# A nanobody against a tryptophan-bearing protein surface

A tryptophan on one of the target's loops meets the framework of the starting nanobody, while the nanobody's CDR loops reach the surface around it. The target is a transmembrane protein from Betaproteobacteria, possibly just one domain of it.

Target: MPSTHLLDTIALPAGMIWQDEFDWSPAVSAQDYSVTGALIIDAGLRQAGRPITLSANDTRGWSGMTRTKVQALRALAAVPGATYPLQLADGRSFTVAFRPGDEPITARQLWDRELPPADWPYIVTLRLIEI

Starting nanobody: QVQLQESGGGLVQAGGSLRLSCAASGSVSSISWTGWYRQAPGKQRELVAVISSGESDYADSVKGRFTISRDNAKNTVYLQMDSLRPEDTAVYYCNAESDDPNLPDYWGQGTQVTVSS

Backbone model:
């Protein structure tokens, strides 16, 4: 059987990709210039808040995710303040929340249909954040 | 658990026909079919035809040439491929998802279709 990602108890297709895996660094810095023009770099470490954006890229494949599974994910996202275990298909584990803001989940039909059945395929992006 | 087995692939001349079958076994009452996919060498897997609760649709590249159908008594989904072209050469996979969102989707191992010119 193919490996899968697991968010809480919901199985996600292993073909979903961590889009921003390497876009974030715990080391942060800010730069500025002194009044004499010297470059000043301040650096520190972030303590949490690593983004985990999982998506299927429609130009490279499909997610295999039906409307029913999208609705189950929406129900998790609707619980205020909740955190959930995330296990990636490669075995790495995180504690996550749905990313704050307007769009923790975006889902569009693979092929548009006015009244899609429960098993119609969707392309899904999940925007999570490590707690 | 559900097992999917594709069959019916092979070598065919351009303009010919093949019928692919995808038979499900195991806990078959708890699955929803999604459809047929294909993957040509060096390309991404693409959805070819979808079947869902008595509705079907097709990628533009195969519309009018391919027909997806379902036999509930045999727990089998078919892909009738007519007017085959060399660009239809690929490994064809069927896919089903469990009605339980906690369970993974199911894939067959694929069947090779080769269309010679």
């Amino acid at each position: 059987m193919p490996s899968t990602h697991l968010l809480d108890t919901i199985a996600l297709p292993a073909g979903m990709i961590w889009q921003d895996e390497f876009d974030w660094s715990p080391a942060v810095s800010a730069q500025d210039y002194s009044v004499t023009g010297a470059l000043i770099i301040d650096a520190g470490l972030r303590q949490a808040g690593r983004p985990i954006t999982l998506s299927a890229n429609d130009t490279r494949g499909w997610s295999g995710m039906t409307r029913t599974k999208v609705q189950a994910l929406r129900a998790l996202a609707a619980v205020p303040g909740a955190t959930y275990p995330l296990q990636l298909a490669d075995g790495r584990s995180f504690t996550v929340a749905f990313r704050p803001g307007d769009e923790p989940i975006t889902a569009r039909q693979l092929w548009d249909r006015e009244l899609p059945p429960a098993d119609w395929p969707y392309i899904v992006t999940l925007r999570l954040i490590e707690i | 658990q559900v097992q999917l087995q594709e069959s019916g692939g092979g070598l065919v001349q351009a303009g010919g026909s093949l019928r692919l079958s995808c038979a499900a076994s195991g806990s078959v009452s708890s699955i929803s079919w999604t459809g047929w996919y294909r993957q040509a060498p060096g390309k991404q897997r693409e959805l070819v035809a979808v079947i869902s609760s008595g509705e079907s649709d097709y990628a533009d590249s195969v519309k009018g040439r391919f027909t997806i159908s379902r036999d509930n008594a045999k727990n089998t989904v078919y892909l009738q491929m007519d007017s085959l072209r060399p660009e239809d050469t690929a490994v064809y996979y069927c896919n089903a998802e469990s009605d339980d969102p906690n369970l993974p989707d199911y894939w067959g191992q694929g069947t090779q279709v080769t269309v010679s010119s």

All structures and outcomes here come from computation, not measurement. Numbering runs sequentially along each chain rather than by an antibody scheme. That tryptophan is target W62, and every substitution is in the binder.

## CDR3 and the edge of CDR2

Step 1. Binder Y106 rests against target M1. What does Y106F do by removing its hydroxyl?

Prediction: binding is about the same, and the start remains the running best. F106 keeps no lasting hold on the target, so the contact with M1 probably matters little.

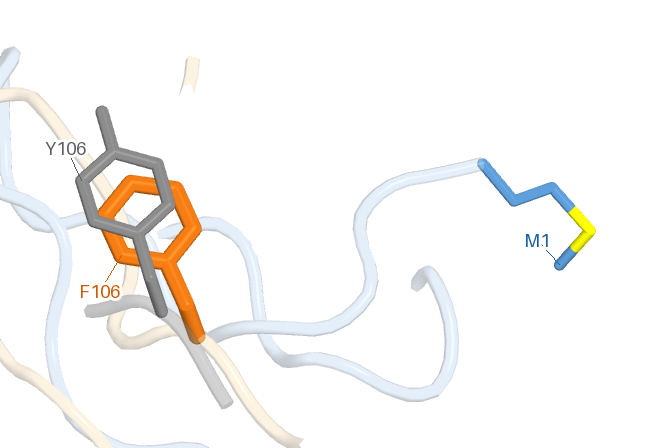
Y106F beside target M1, with the old side chain gray, the new one orange and target residues blue. Each close-up shows one of several predicted models, with close polar atoms joined by dashes; the text counts only contacts that most of the models share.

Step 2. Binder D99 grazes target T68, and binder D105 grazes target W62. What follows from D99E with D105V?

Prediction: the pair greatly destabilizes the complex and is dropped. The variant has no reliable placement, and such faint original contacts do not explain why.

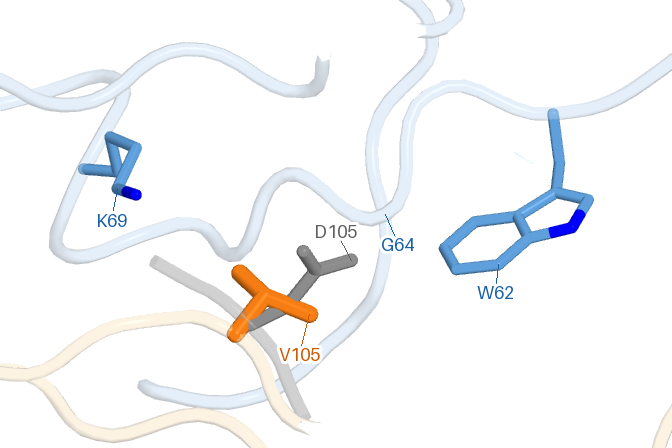
D105V, laid onto the earlier design's pose, near target W62, G64 and K69.

Step 3. Binder E55 forms a salt bridge with target R113. Binder P101 lies against target K69 and A72 and shares a backbone hydrogen bond with target A11. How do E55Q and P101A fare together?

Prediction: the variant binds worse and is set aside. Its position on the target is uncertain. Losing the charge, loosening the loop, or both could be responsible.

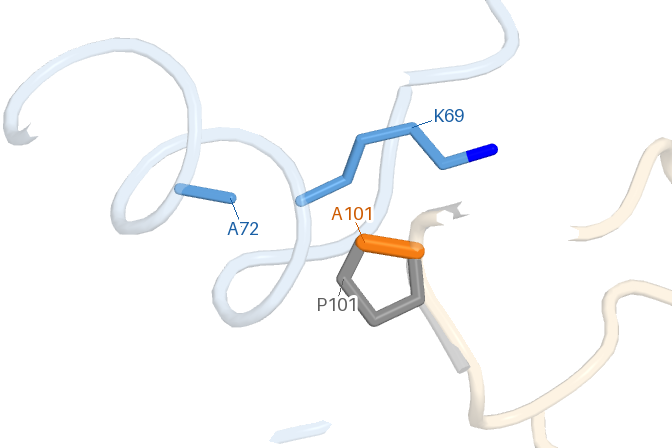
P101A near target K69 and A72.

## CDR1 and the target loops around M65 and D119

Step 4. Binder S32 leans on target D119, while binder D99 only brushes target T68. What about S32G with D99N?

Prediction: this pair stabilizes the complex and becomes the running best. G32 only skims target T66 and D119, and N99 now lies against D119. Removing a negative charge near that aspartate may help, as may the room glycine leaves, but their effects cannot be separated.

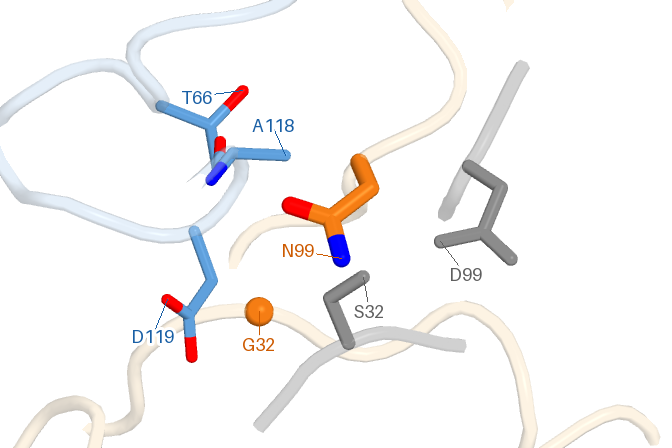
D99N and S32G with target T66, A118 and D119.

Step 5. Binder W33 sits against target G64 and P121. How does W33Y, a smaller aromatic, compare?

Prediction: the design binds better, and Y33 is carried forward. Tyrosine hydrogen-bonds to the backbone of target G64 and M65 and nestles against M65, T66 and P121. It seems to suit this loop by pairing a flat ring with a hydroxyl that can reach exposed backbone.

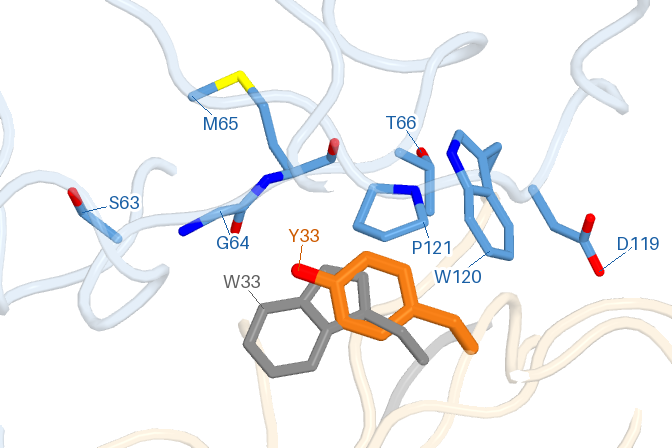
W33Y among target G64, M65, T66 and P121.

Step 6. With binder Y33 bonded to the target's G64 and M65 backbone, what is the effect of Y33L?

Prediction: leucine destabilizes the complex, so tyrosine stays. L33 touches target T66, D119 and P121, but its side chain cannot hydrogen-bond. Binder S98 also loses its backbone bond to target T66. Hydrophobic bulk alone appears insufficient here.

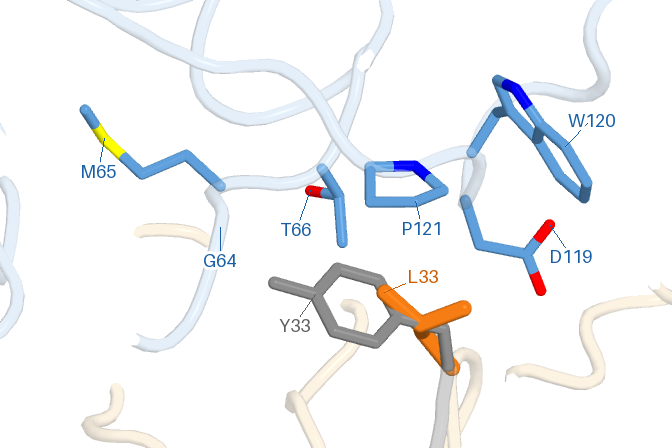
Y33L near target G64, M65, T66, D119 and P121.

Step 7. Binder Y33 lies against target M65, T66 and P121, and the backbone of binder L103 bonds to target K69. What happens with Y33S and L103G?

Prediction: the variant binds far worse and is discarded. G103 keeps the backbone bond, but S33 merely grazes target D119, and binder S53 and S98 lose backbone bonds to the target. Serine is probably too short to stand in for tyrosine, though glycine's flexibility may also cost something.

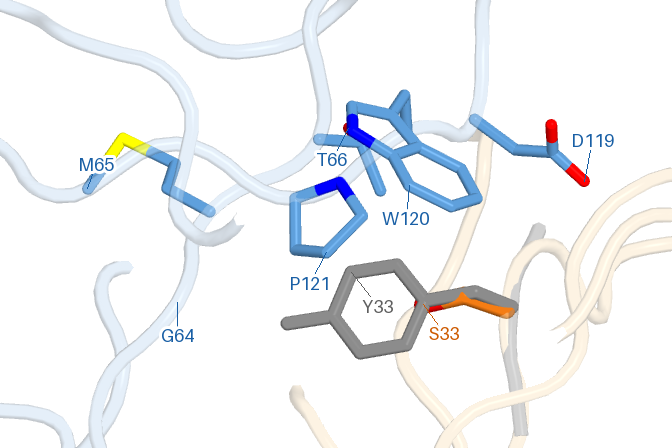
Y33S near target G64, M65, T66, D119 and P121.

Step 8. Binder G32 skims target T66 and D119, and binder Y58 hardly reaches target W111. What do G32D and Y58F bring?

Prediction: the complex is strongly destabilized, and neither is kept. D32 presses against target T66 and D119, putting like charges close together, while F58 makes no consistent contact. Repulsion is a plausible cause, although the pair does not isolate it.

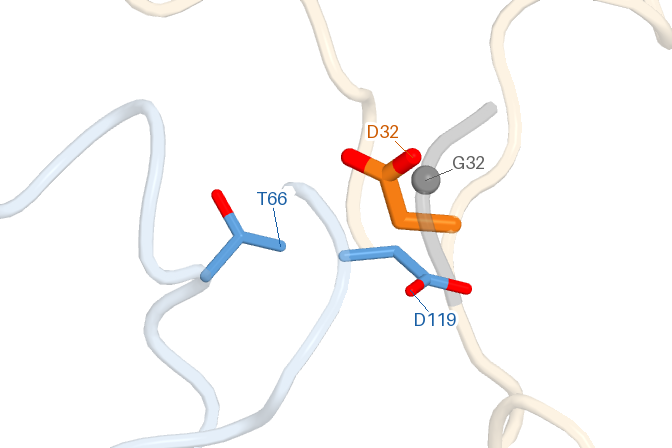
G32D beside target T66 and D119.

## CDR2 and the flanks of CDR3

Step 9. Binder S52 contacts target D119 and W120, and binder D105 is just within reach of target P13. How do S52A and D105E change things?

Prediction: binding is better, making this the running best. A52 touches only W120, E105 settles against P13, and binder Y33 and L47 gain contact with target W62. A methyl group may suit the tryptophan, and glutamate's length may help it reach the proline. Either could account for the gain.

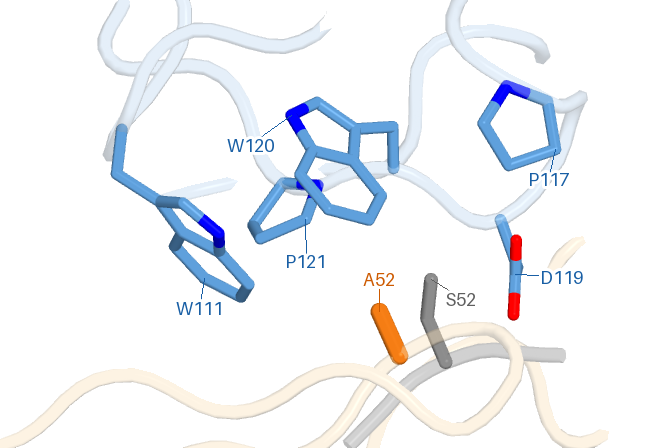
S52A near target W111, D119, W120 and P121.

Step 10. Binder S56 has only glancing contact with target W111, as does binder P104 with target A11 and K69. What comes of S56F with P104E?

Prediction: the design binds worse, and the running best stands. F56 gets no more from W111 than serine does, and E104 meets target T4. The contacts offer no clear cause.

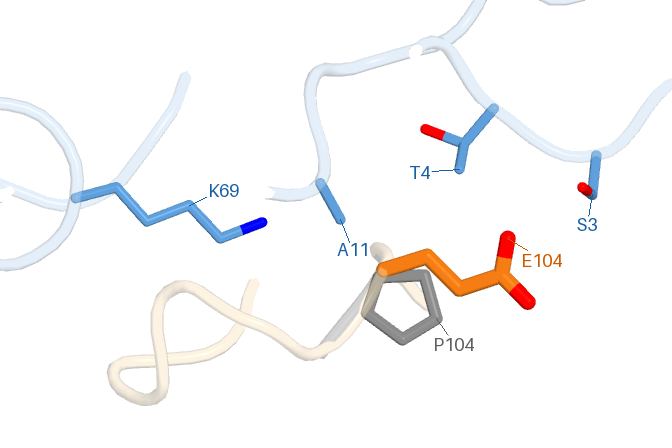
P104E with target S3, T4, A11 and K69.

Step 11. Binder P104 again starts at the margin of target A11 and K69. What does P104L do alone?

Prediction: it destabilizes the complex by a wide margin, so proline stays. L104 reaches target T4, but binder E55 loses its salt bridge to target R113. Proline restricts backbone motion, so its value may lie in shaping CDR3, which would also fit step 10.

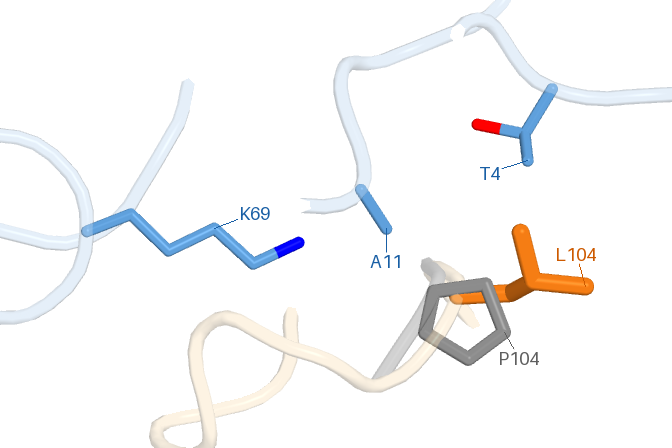
P104L with target T4, A11 and K69.

Step 12. Binder Y58 has no regular partner on the target, while binder E97 lies along target M65 and T66 and forms a salt bridge with K69. Where do Y58D and E97W lead?

Prediction: the pair binds far worse and is left behind. D58 also lacks a partner. W97 turns to target P13 and G64, the salt bridge goes, and binder Y33 loses its bond to G64. Trading charge for bulk likely hurts, though Y58D may contribute.

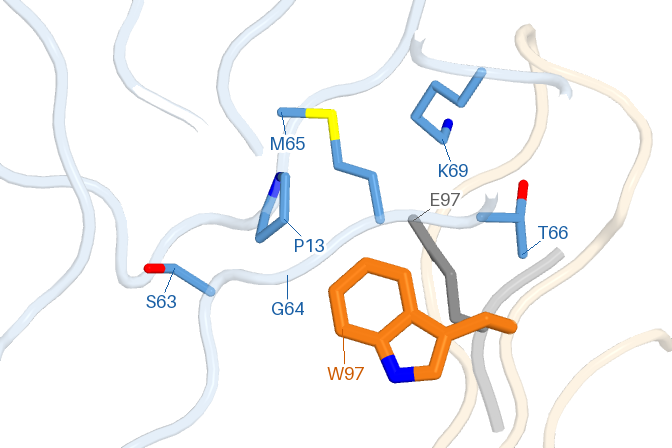
E97W among target P13, G64, M65, T66 and K69.

Step 13. Binder S53 touches target P117 and hydrogen-bonds to target D119 through both side chain and backbone. What is the result of S53Q?

Prediction: the complex is destabilized, and serine is retained. Q53 still touches P117 and bonds to D119, but the backbone bond disappears, and binder Y33 and L47 lose contact with target W62. The longer side chain may shift how the nanobody sits.

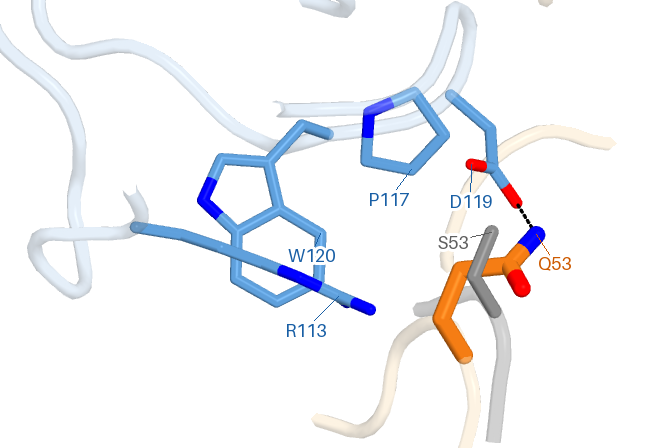
S53Q near target R113, P117, D119 and W120.

## Around target T9, W111 and M65

Step 14. Binder N99 rests on target D119, and binder N102 hydrogen-bonds to target T9. How do N99T and N102T compare?

Prediction: binding is essentially unchanged, and the asparagines stay. T99 touches target T66 and D119, while T102 meets T9 without the hydrogen bond. Both positions seem to tolerate another small, neutral polar residue, unless the effects cancel.

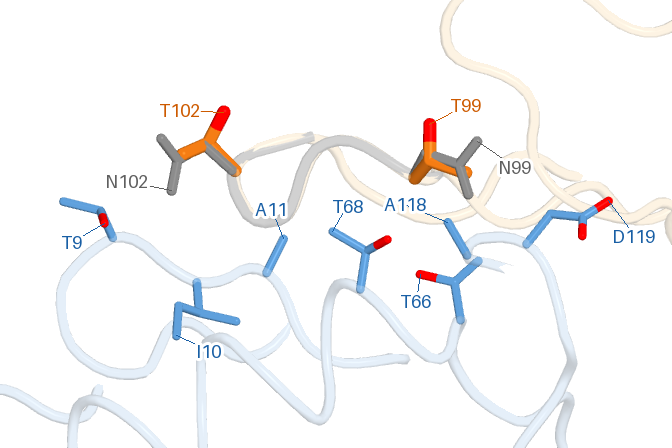
N99T and N102T with target T9, T66 and D119.

Step 15. Binder D57 lies against target W111. What does D57Y make of that neighbor?

Prediction: the complex is about as stable as before, so the running best holds. Y57 contacts target L110 as well as W111, yet the extra contact brings no evident gain.

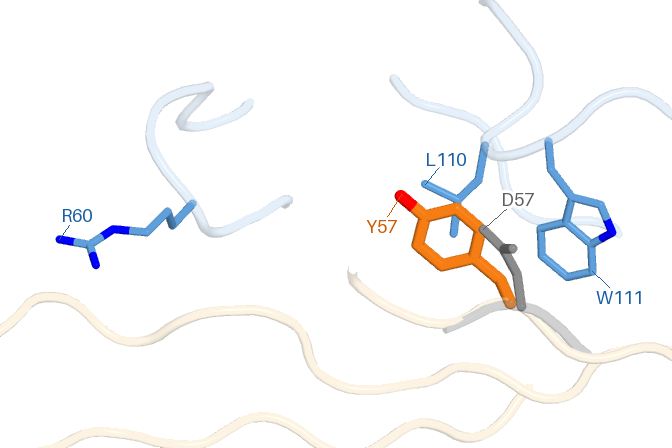
D57Y near target R60, L110 and W111.

Step 16. Binder Y33 now touches target W62, M65, T66 and P121 and bonds to the G64 and M65 backbone, while binder P104 skirts target A11 and K69. What happens under Y33L with P104R?

Prediction: the variant binds far worse and is not adopted. No dependable arrangement of the complex emerges. This agrees with the earlier losses at both positions, but does not show each one's share.

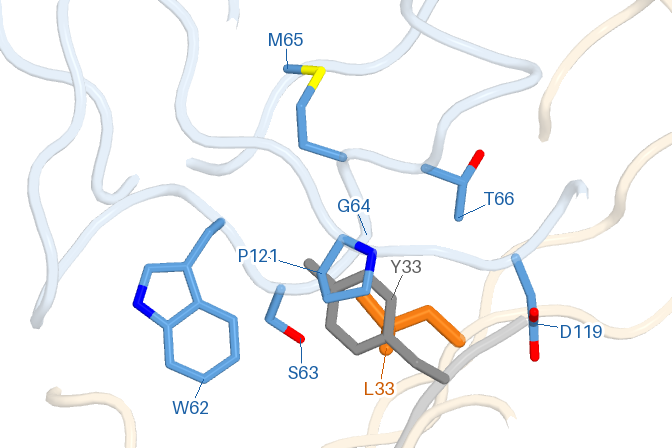
Y33L near target W62, G64, M65, T66 and P121.

## The whole interface

The overall best is the design from step 9, carrying S32G, W33Y, S52A, D99N and D105E. Its interface is modelled with confidence, and it is predicted to bind far better than the start.

Final nanobody: QVQLQESGGGLVQAGGSLRLSCAASGSVSSIGYTGWYRQAPGKQRELVAVIASGESDYADSVKGRFTISRDNAKNTVYLQMDSLRPEDTAVYYCNAESNDPNLPEYWGQGTQVTVSS

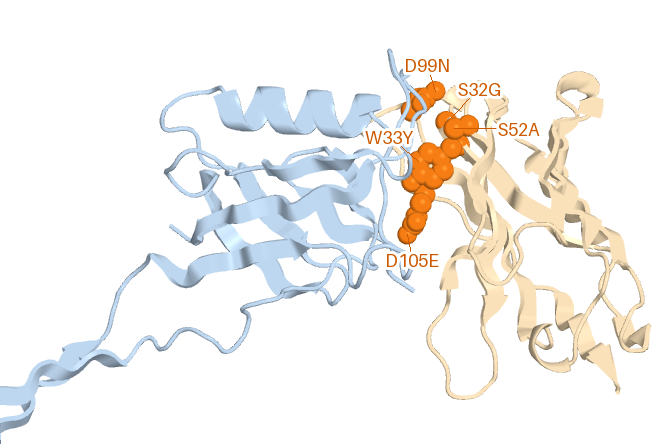
The final complex, with the target pale blue, the binder pale orange and side chains that differ from the start as orange spheres.

What does this target want? The predictions favor tyrosine at binder position 33, with its ring against the target and its hydroxyl able to reach the G64 and M65 backbone. Binder Y33, Y37 and L47 together cradle target W62.

Around target D119 and W120, they favor small or neutral binder residues: serine at 53 and, on the evidence of paired substitutions, glycine at 32, alanine at 52 and asparagine or threonine at 99. Binder glutamates suit 55 and 97, opposite target R113 and K69, and 105, against target P13, though none is tested alone. In CDR3, binder S98, P101 and L103 supply backbone hydrogen bonds, and P104 appears to hold the loop's shape.

The predictions argue against leucine or serine at 33, glutamine at 53 and replacing P104. More tentatively, they disfavor placing an acid next to target D119 or giving up either salt bridge.